The target is a STAS-like domain-containing protein from Alteromonadales.

Target sequence: MSEGIMEYKINLAKDFSEFPFGRYKDTDGEFTGEAFREDHLRPILIKIKSEDTLLIDLADVAIGIGSSFLNESFAGAVKKGYIDKESFLKILKIKCDDDLYEKEIKEYIIDATMNKNARS

Starting nanobody, numbered sequentially along the chain: EVQLLESGGGLVQPGGSLRLSCAASGRIGSILLLAWFRQAPGKERELVSEISSRGNINYADSVKGRFTISRDNSKNTLYLQMNSLKPEDTAVYYCNAIMLHGTITNNYWGQGTLVTVSS

The predicted pose of the binder on its target:
């Protein structure tokens, strides 16, 4: 079968950490949003095509995933220029036991390119 | 299933004003982003302004200070107030919405409304 469509998958707990926490490697430990972005997201995002998908499975994470982690990893990928927000929203799927993370992650991606000072 | 309907376009002289409206109807999901794009003849479609579900706003440099995006939270309606219009603002203006339906993100476009700025 040769269709050229890729379905990338990352299980956050199994492939990275059951205890993802914090934003930056140098201040927050080993399994941070920066680490996840650079080590797991970036290698996929710089080669992913518009017809491909990336599934992030958040089941099995032993603790709640904080906003700093999600922002630095997912929104950080847009800020670093690894993928634009419209492409990311198209290819990204989130699997979790509740629907809370899907909306939260996609809102952070949207806001990654927003001018915070333009709010008024 | 979701329909975006623009209105408010027309012919206006330089220096004039127009207010565009975009009404969303149908099975409205969770709105993540609302935006106005425009496409002038022979040019690529370009972002004019956008407003996120969290209230963050962007404007293209060419319209900053002259155009104002807003939304009516109760009516699923997006607005664009266009002041100090110039001939280079002539374009078809498109309403755009990004909505989350469960785990699926969909991108919706209106049919467009023509704005002509001419003497």

All structures and binding outcomes here come from computational prediction, not measurement.

Is the interaction likely to be reinforced by changing the binder's S to Y at position 52 and G to W at position 55?

Result: No, likely undermined, and severely. In CDR2, S52 hydrogen-bonds to target D111 and lies against M114, while G55 makes no lasting contact. The mutant cannot be placed reliably on the target. Two large rings may overcrowd the loop, but their effects cannot be separated.

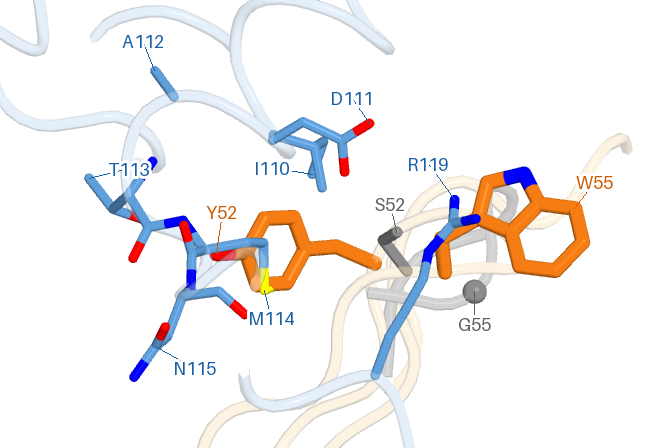
Y52 and W55 are overlaid on the starting pose near target D111 and M114, with old side chains gray, new ones orange and target residues blue. These views use one predicted model apiece and draw its polar contacts as dashes; a bond that most other predictions lack is treated as absent in the text.

What is the expected effect of R to Y at position 54 and G to T at position 102?

Result: Binding is expected to diminish. Binder R54 forms a salt bridge with target D111 and rests against E107 and Y108, while G102 in CDR3 only grazes target E102. The mutant's pose is uncertain. Losing a positive charge beside two acidic residues is a plausible cause.

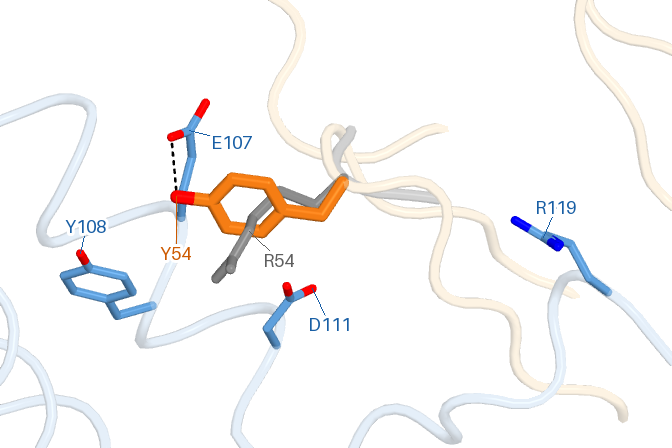
R to Y at position 54, with target E107, Y108 and D111.

Is the predicted effect of N to Y at position 56 on affinity positive, negative, or null?

Result: Positive. Binder N56 hydrogen-bonds to target D111 and touches M114. Tyrosine gives up that bond but spreads across D111, M114, K116 and R119, and the broader coverage probably outweighs the loss. The binder's G55 also gains a backbone-to-backbone hydrogen bond with target S120, although R54 now sits near the like charge of target K116. This mutant becomes the incumbent, the design to beat.

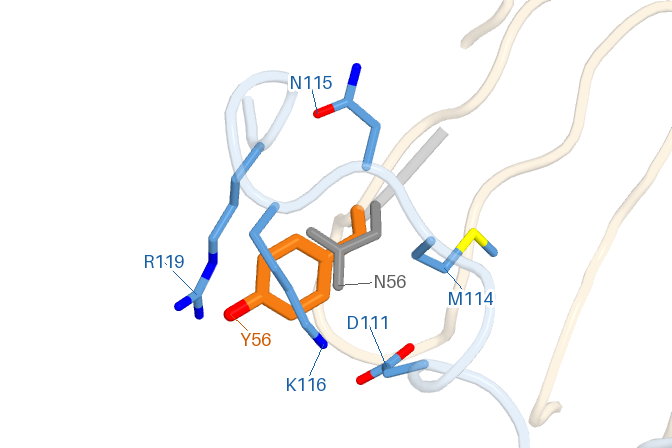
N to Y at position 56, with target D111, M114, K116 and R119.

Are S to Y at position 52 and T to E at position 105 likely to reinforce the interaction?

Result: No, they likely undermine it badly. Binder S52 bonds to target D111, and T105 in CDR3 touches target L89 and hydrogen-bonds to K106. No dependable pose emerges for the mutant. Both mutants with Y52 fare poorly, suggesting limited room there, though neither tests it alone.

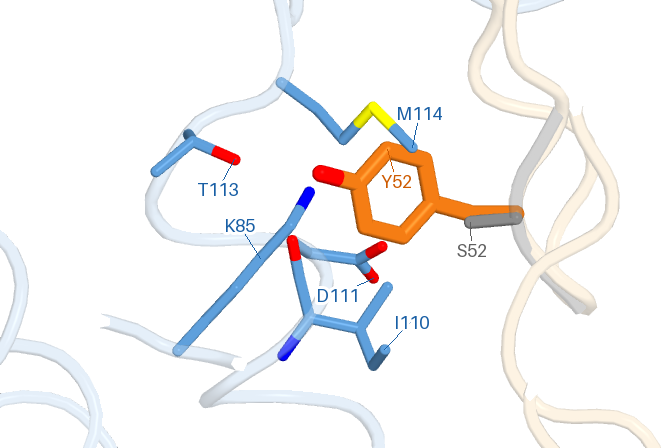
Y52 is overlaid on the incumbent's pose near target I110, D111 and M114.

How is G to V at position 55 expected to affect binding?

Result: It is expected to diminish binding sharply. Binder G55 meets target S120 through its backbone, and with valine the complex is no longer confidently modelled. Glycine permits backbone angles that a branched residue resists, so this CDR2 turn may depend on it.

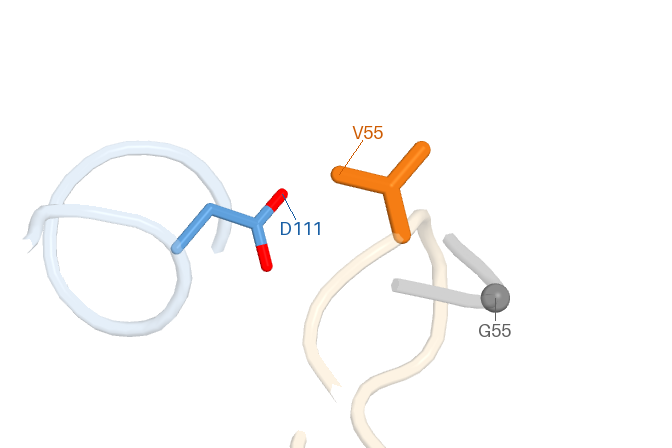
G to V at position 55, with target D111.

Do Y to F at position 56 and I to Q at position 98 have a positive, negative, or null effect on predicted affinity?

Result: Strongly negative. Binder Y56 covers target D111, M114, K116 and R119, and I98 in CDR3 leans on target L89. The mutant has no trustworthy pose. Removing the hydroxyl or putting a polar amide against leucine could each be responsible.

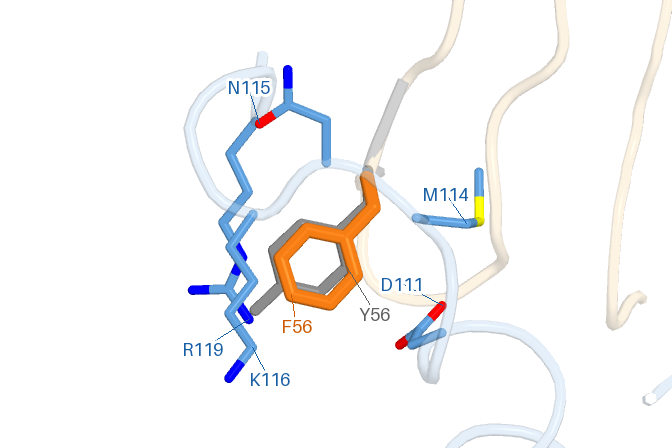
Y to F at position 56, with target D111, M114, K116 and R119.

Is the interaction likely to be reinforced by S to F at position 30 and I to D at position 104?

Result: Yes, likely reinforced. In CDR1, S30 touches only target K103, whereas phenylalanine also reaches E107, as the binder's L32 now does. In CDR3, I104 has no stable partner, but aspartate forms a salt bridge with target K93. Either the added surface or the charge pair could help. Both substitutions join Y56 in the new incumbent.

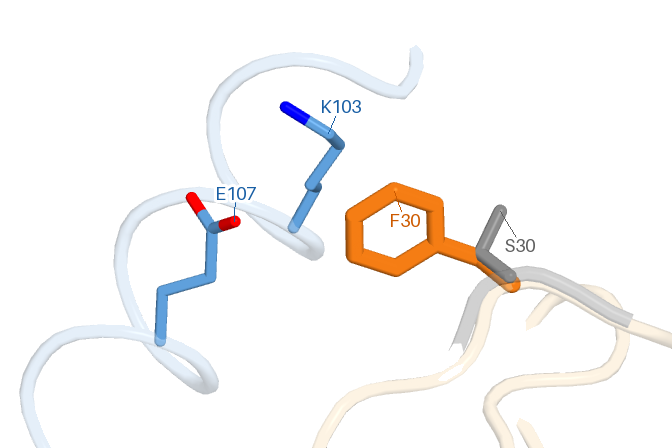
S to F at position 30, with target K103 and E107.

What effect on binding is expected from R to M at position 54 and D to Q at position 104?

Result: Binding is expected to diminish greatly. Binder M54 touches target E107 and D111 and bonds to R119 through backbone, but lacks arginine's salt bridge to D111 and its contact with Y108. Q104 keeps only a hydrogen bond to target K93. Neutral contacts seem a poor exchange for the two charge pairs.

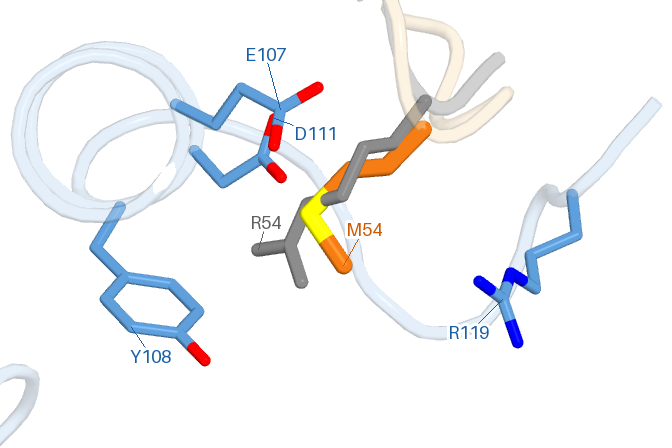
R to M at position 54, with target E107, Y108, D111 and R119.

Is the predicted effect on affinity of E to L at position 50 and N to T at position 58 positive, negative, or null?

Result: Negative, by a wide margin. Binder E50 pairs with target K85, N58 hydrogen-bonds to the backbone of T113 and N115, and both flank M114. The mutant's placement is unresolved. Leucine cannot pair with lysine, and threonine may be too short to reach the backbone.

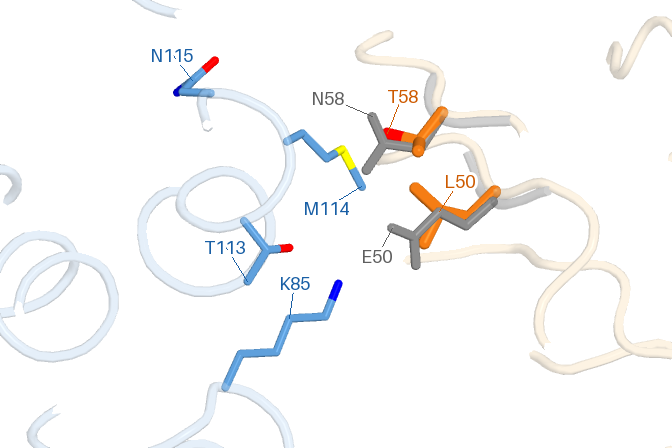
E to L at position 50 and N to T at position 58, with target K85, T113, M114 and N115.

Would R to Q at position 54 and L to N at position 100 be likely to reinforce the interaction?

Result: No, likely undermine it. Binder Q54 retains target E107 but loses Y108 and the D111 salt bridge. In CDR3, L100 lies along target E102 and K103, whereas asparagine hydrogen-bonds to K106 instead, and binder T103 loses touch with E102. Every replacement of R54 accompanies a setback, pointing to its charge, though always alongside another substitution.

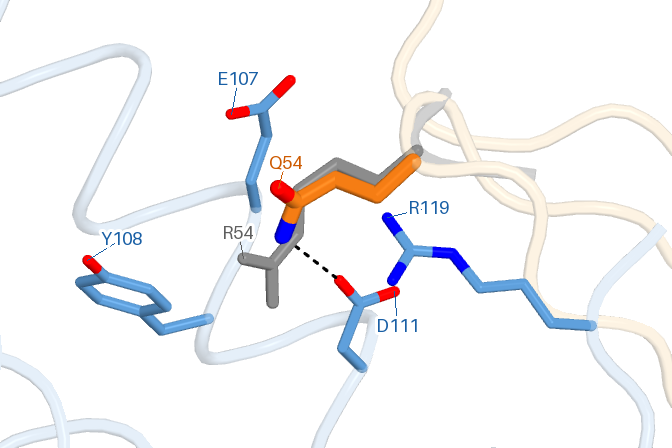
R to Q at position 54, with target E107, Y108 and D111.

What is the expected effect of T to W at position 105?

Result: A large loss of binding is expected. Like threonine, binder W105 touches target L89 and bonds to its backbone. It adds contact with K90 but drops the hydrogen bond to K106. Farther away, binder L32, Y56 and I57 lose target I110, R119 and S120, respectively, suggesting that the bulky ring shifts the whole nanobody.

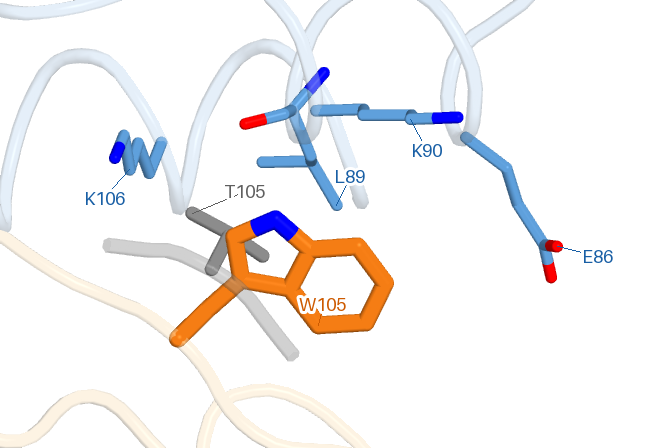
T to W at position 105, with target L89, K90 and K106.

Are F to Y at position 30 and Y to K at position 56 positive, negative, or null for predicted affinity?

Result: Negative. Binder Y30 keeps phenylalanine's contacts and adds a hydrogen bond to target E107. K56 still touches target D111 and M114 but abandons K116 and R119, whose positive charges may repel it. Binder L32 and I57 also lose contacts, so the new bond apparently does not compensate.

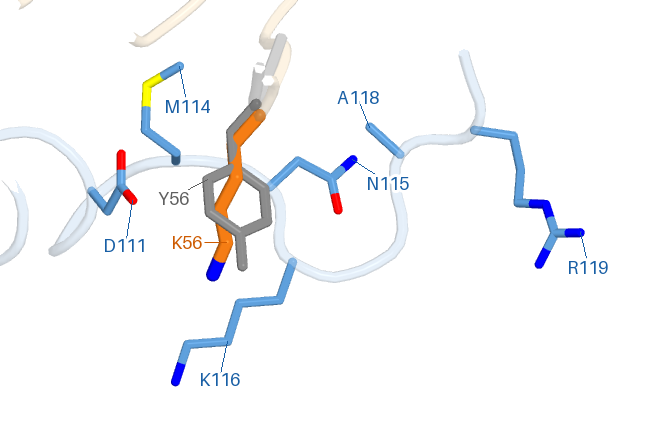
Y to K at position 56, with target D111, M114, K116 and R119.

Is G to H at position 102 likely to reinforce the interaction?

Result: No, it is likely left about as is. Glycine and histidine alike only brush target E102, so this CDR3 position seems peripheral. The incumbent keeps glycine.

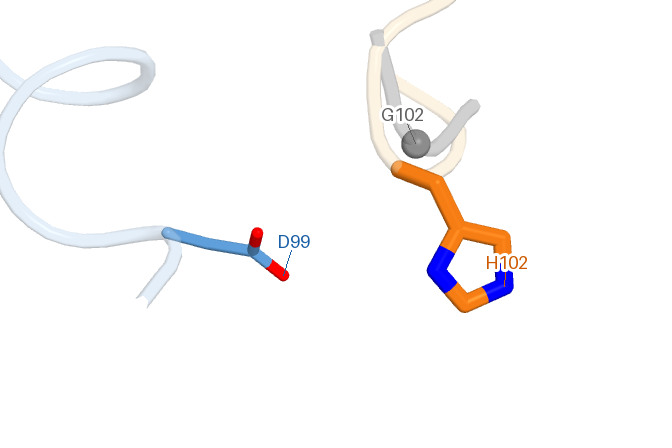
G to H at position 102, with target D99.

How are L to S at position 33 and Y to H at position 56 expected to affect binding?

Result: They are expected to diminish it. In CDR1, S33 still touches target I110 but offers less nonpolar surface than leucine. Binder H56 hydrogen-bonds to target D111 and keeps M114 and K116, yet loses R119, while neighboring I57 and N58 shed contacts too. Either smaller side chain may loosen the fit.

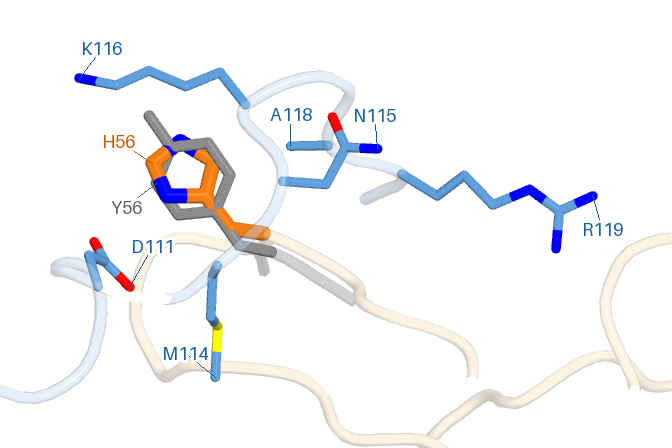
Y to H at position 56, with target D111, M114, K116 and R119.

Is the predicted effect of N to F at position 58 on affinity positive, negative, or null?

Result: Negative. Binder F58 cannot reproduce asparagine's hydrogen bonds to the backbone of target T113 and N115, and it hardly reaches M114. Binder L33 and S52 pick up M114, but Y56 loses R119. This site appears to need a polar partner.

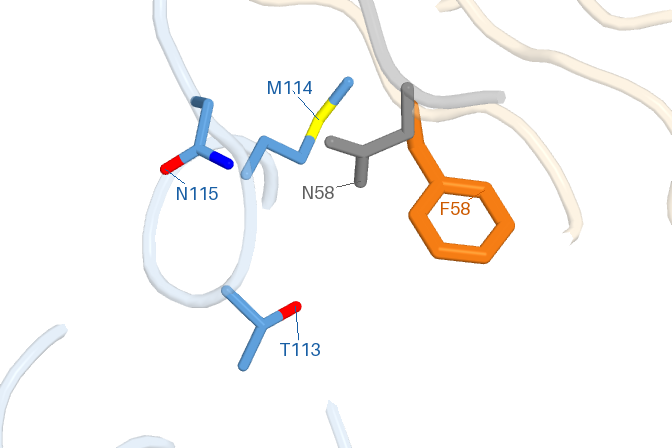
N to F at position 58, with target T113, M114 and N115.

Is the interaction likely to be reinforced by T to H at position 103 and T to V at position 105?

Result: Yes, likely reinforced. Binder T103 only rests against target E102, while histidine hydrogen-bonds to it, reaches K93 and makes a backbone hydrogen bond with K106. V105 gives up threonine's hydrogen bonds but nestles against target L89 and K106 at much the same size. The gain may come from either substitution, and both are kept.

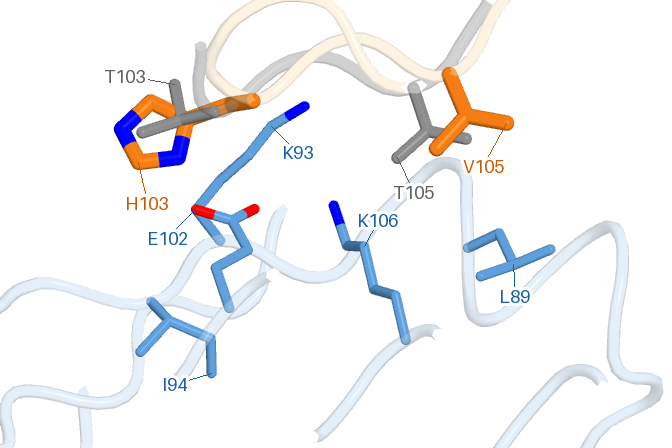
T to H at position 103 and T to V at position 105, with target L89, K93, E102 and K106.

This last mutant is the best overall. It carries F30, Y56, H103, D104 and V105, has a confidently modelled interface, and is predicted to bind far better than the start.

Final sequence: EVQLLESGGGLVQPGGSLRLSCAASGRIGFILLLAWFRQAPGKERELVSEISSRGYINYADSVKGRFTISRDNSKNTLYLQMNSLKPEDTAVYYCNAIMLHGHDVNNYWGQGTLVTVSS

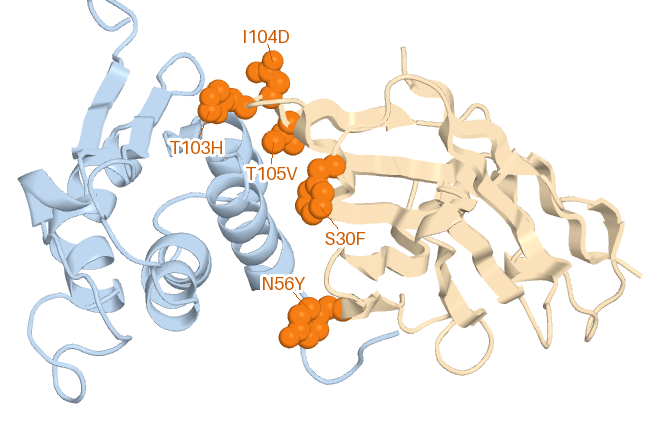
The final complex, with the target pale blue, the binder pale orange and the substituted side chains as orange spheres.

The predictions favor a binder that follows the target's helix from E102 to D111 and continues onto the loop at M114 to K116. In CDR2, they favor small, polar S52 and S53 bonding to target D111 and E107, positive R54 pairing with D111, glycine at 55, a tyrosine at 56 covering M114 and K116, and N58 bonding to the target's backbone. In CDR1, nonpolar F30, L32 and L33 cover target K103, E107 and I110. In CDR3, they favor L100 against target K103 and K106, H103 bonding to E102, and compact V105 against L89. Binder E50 and D104 are retained, although their salt bridges are absent from the final model.

The clearest things to avoid, each tested alone, are valine at 55, phenylalanine at 58 and tryptophan at 105. Paired substitutions also argue, less firmly, against bulk at 52, a neutral residue at 54 and replacing the tyrosine at 56.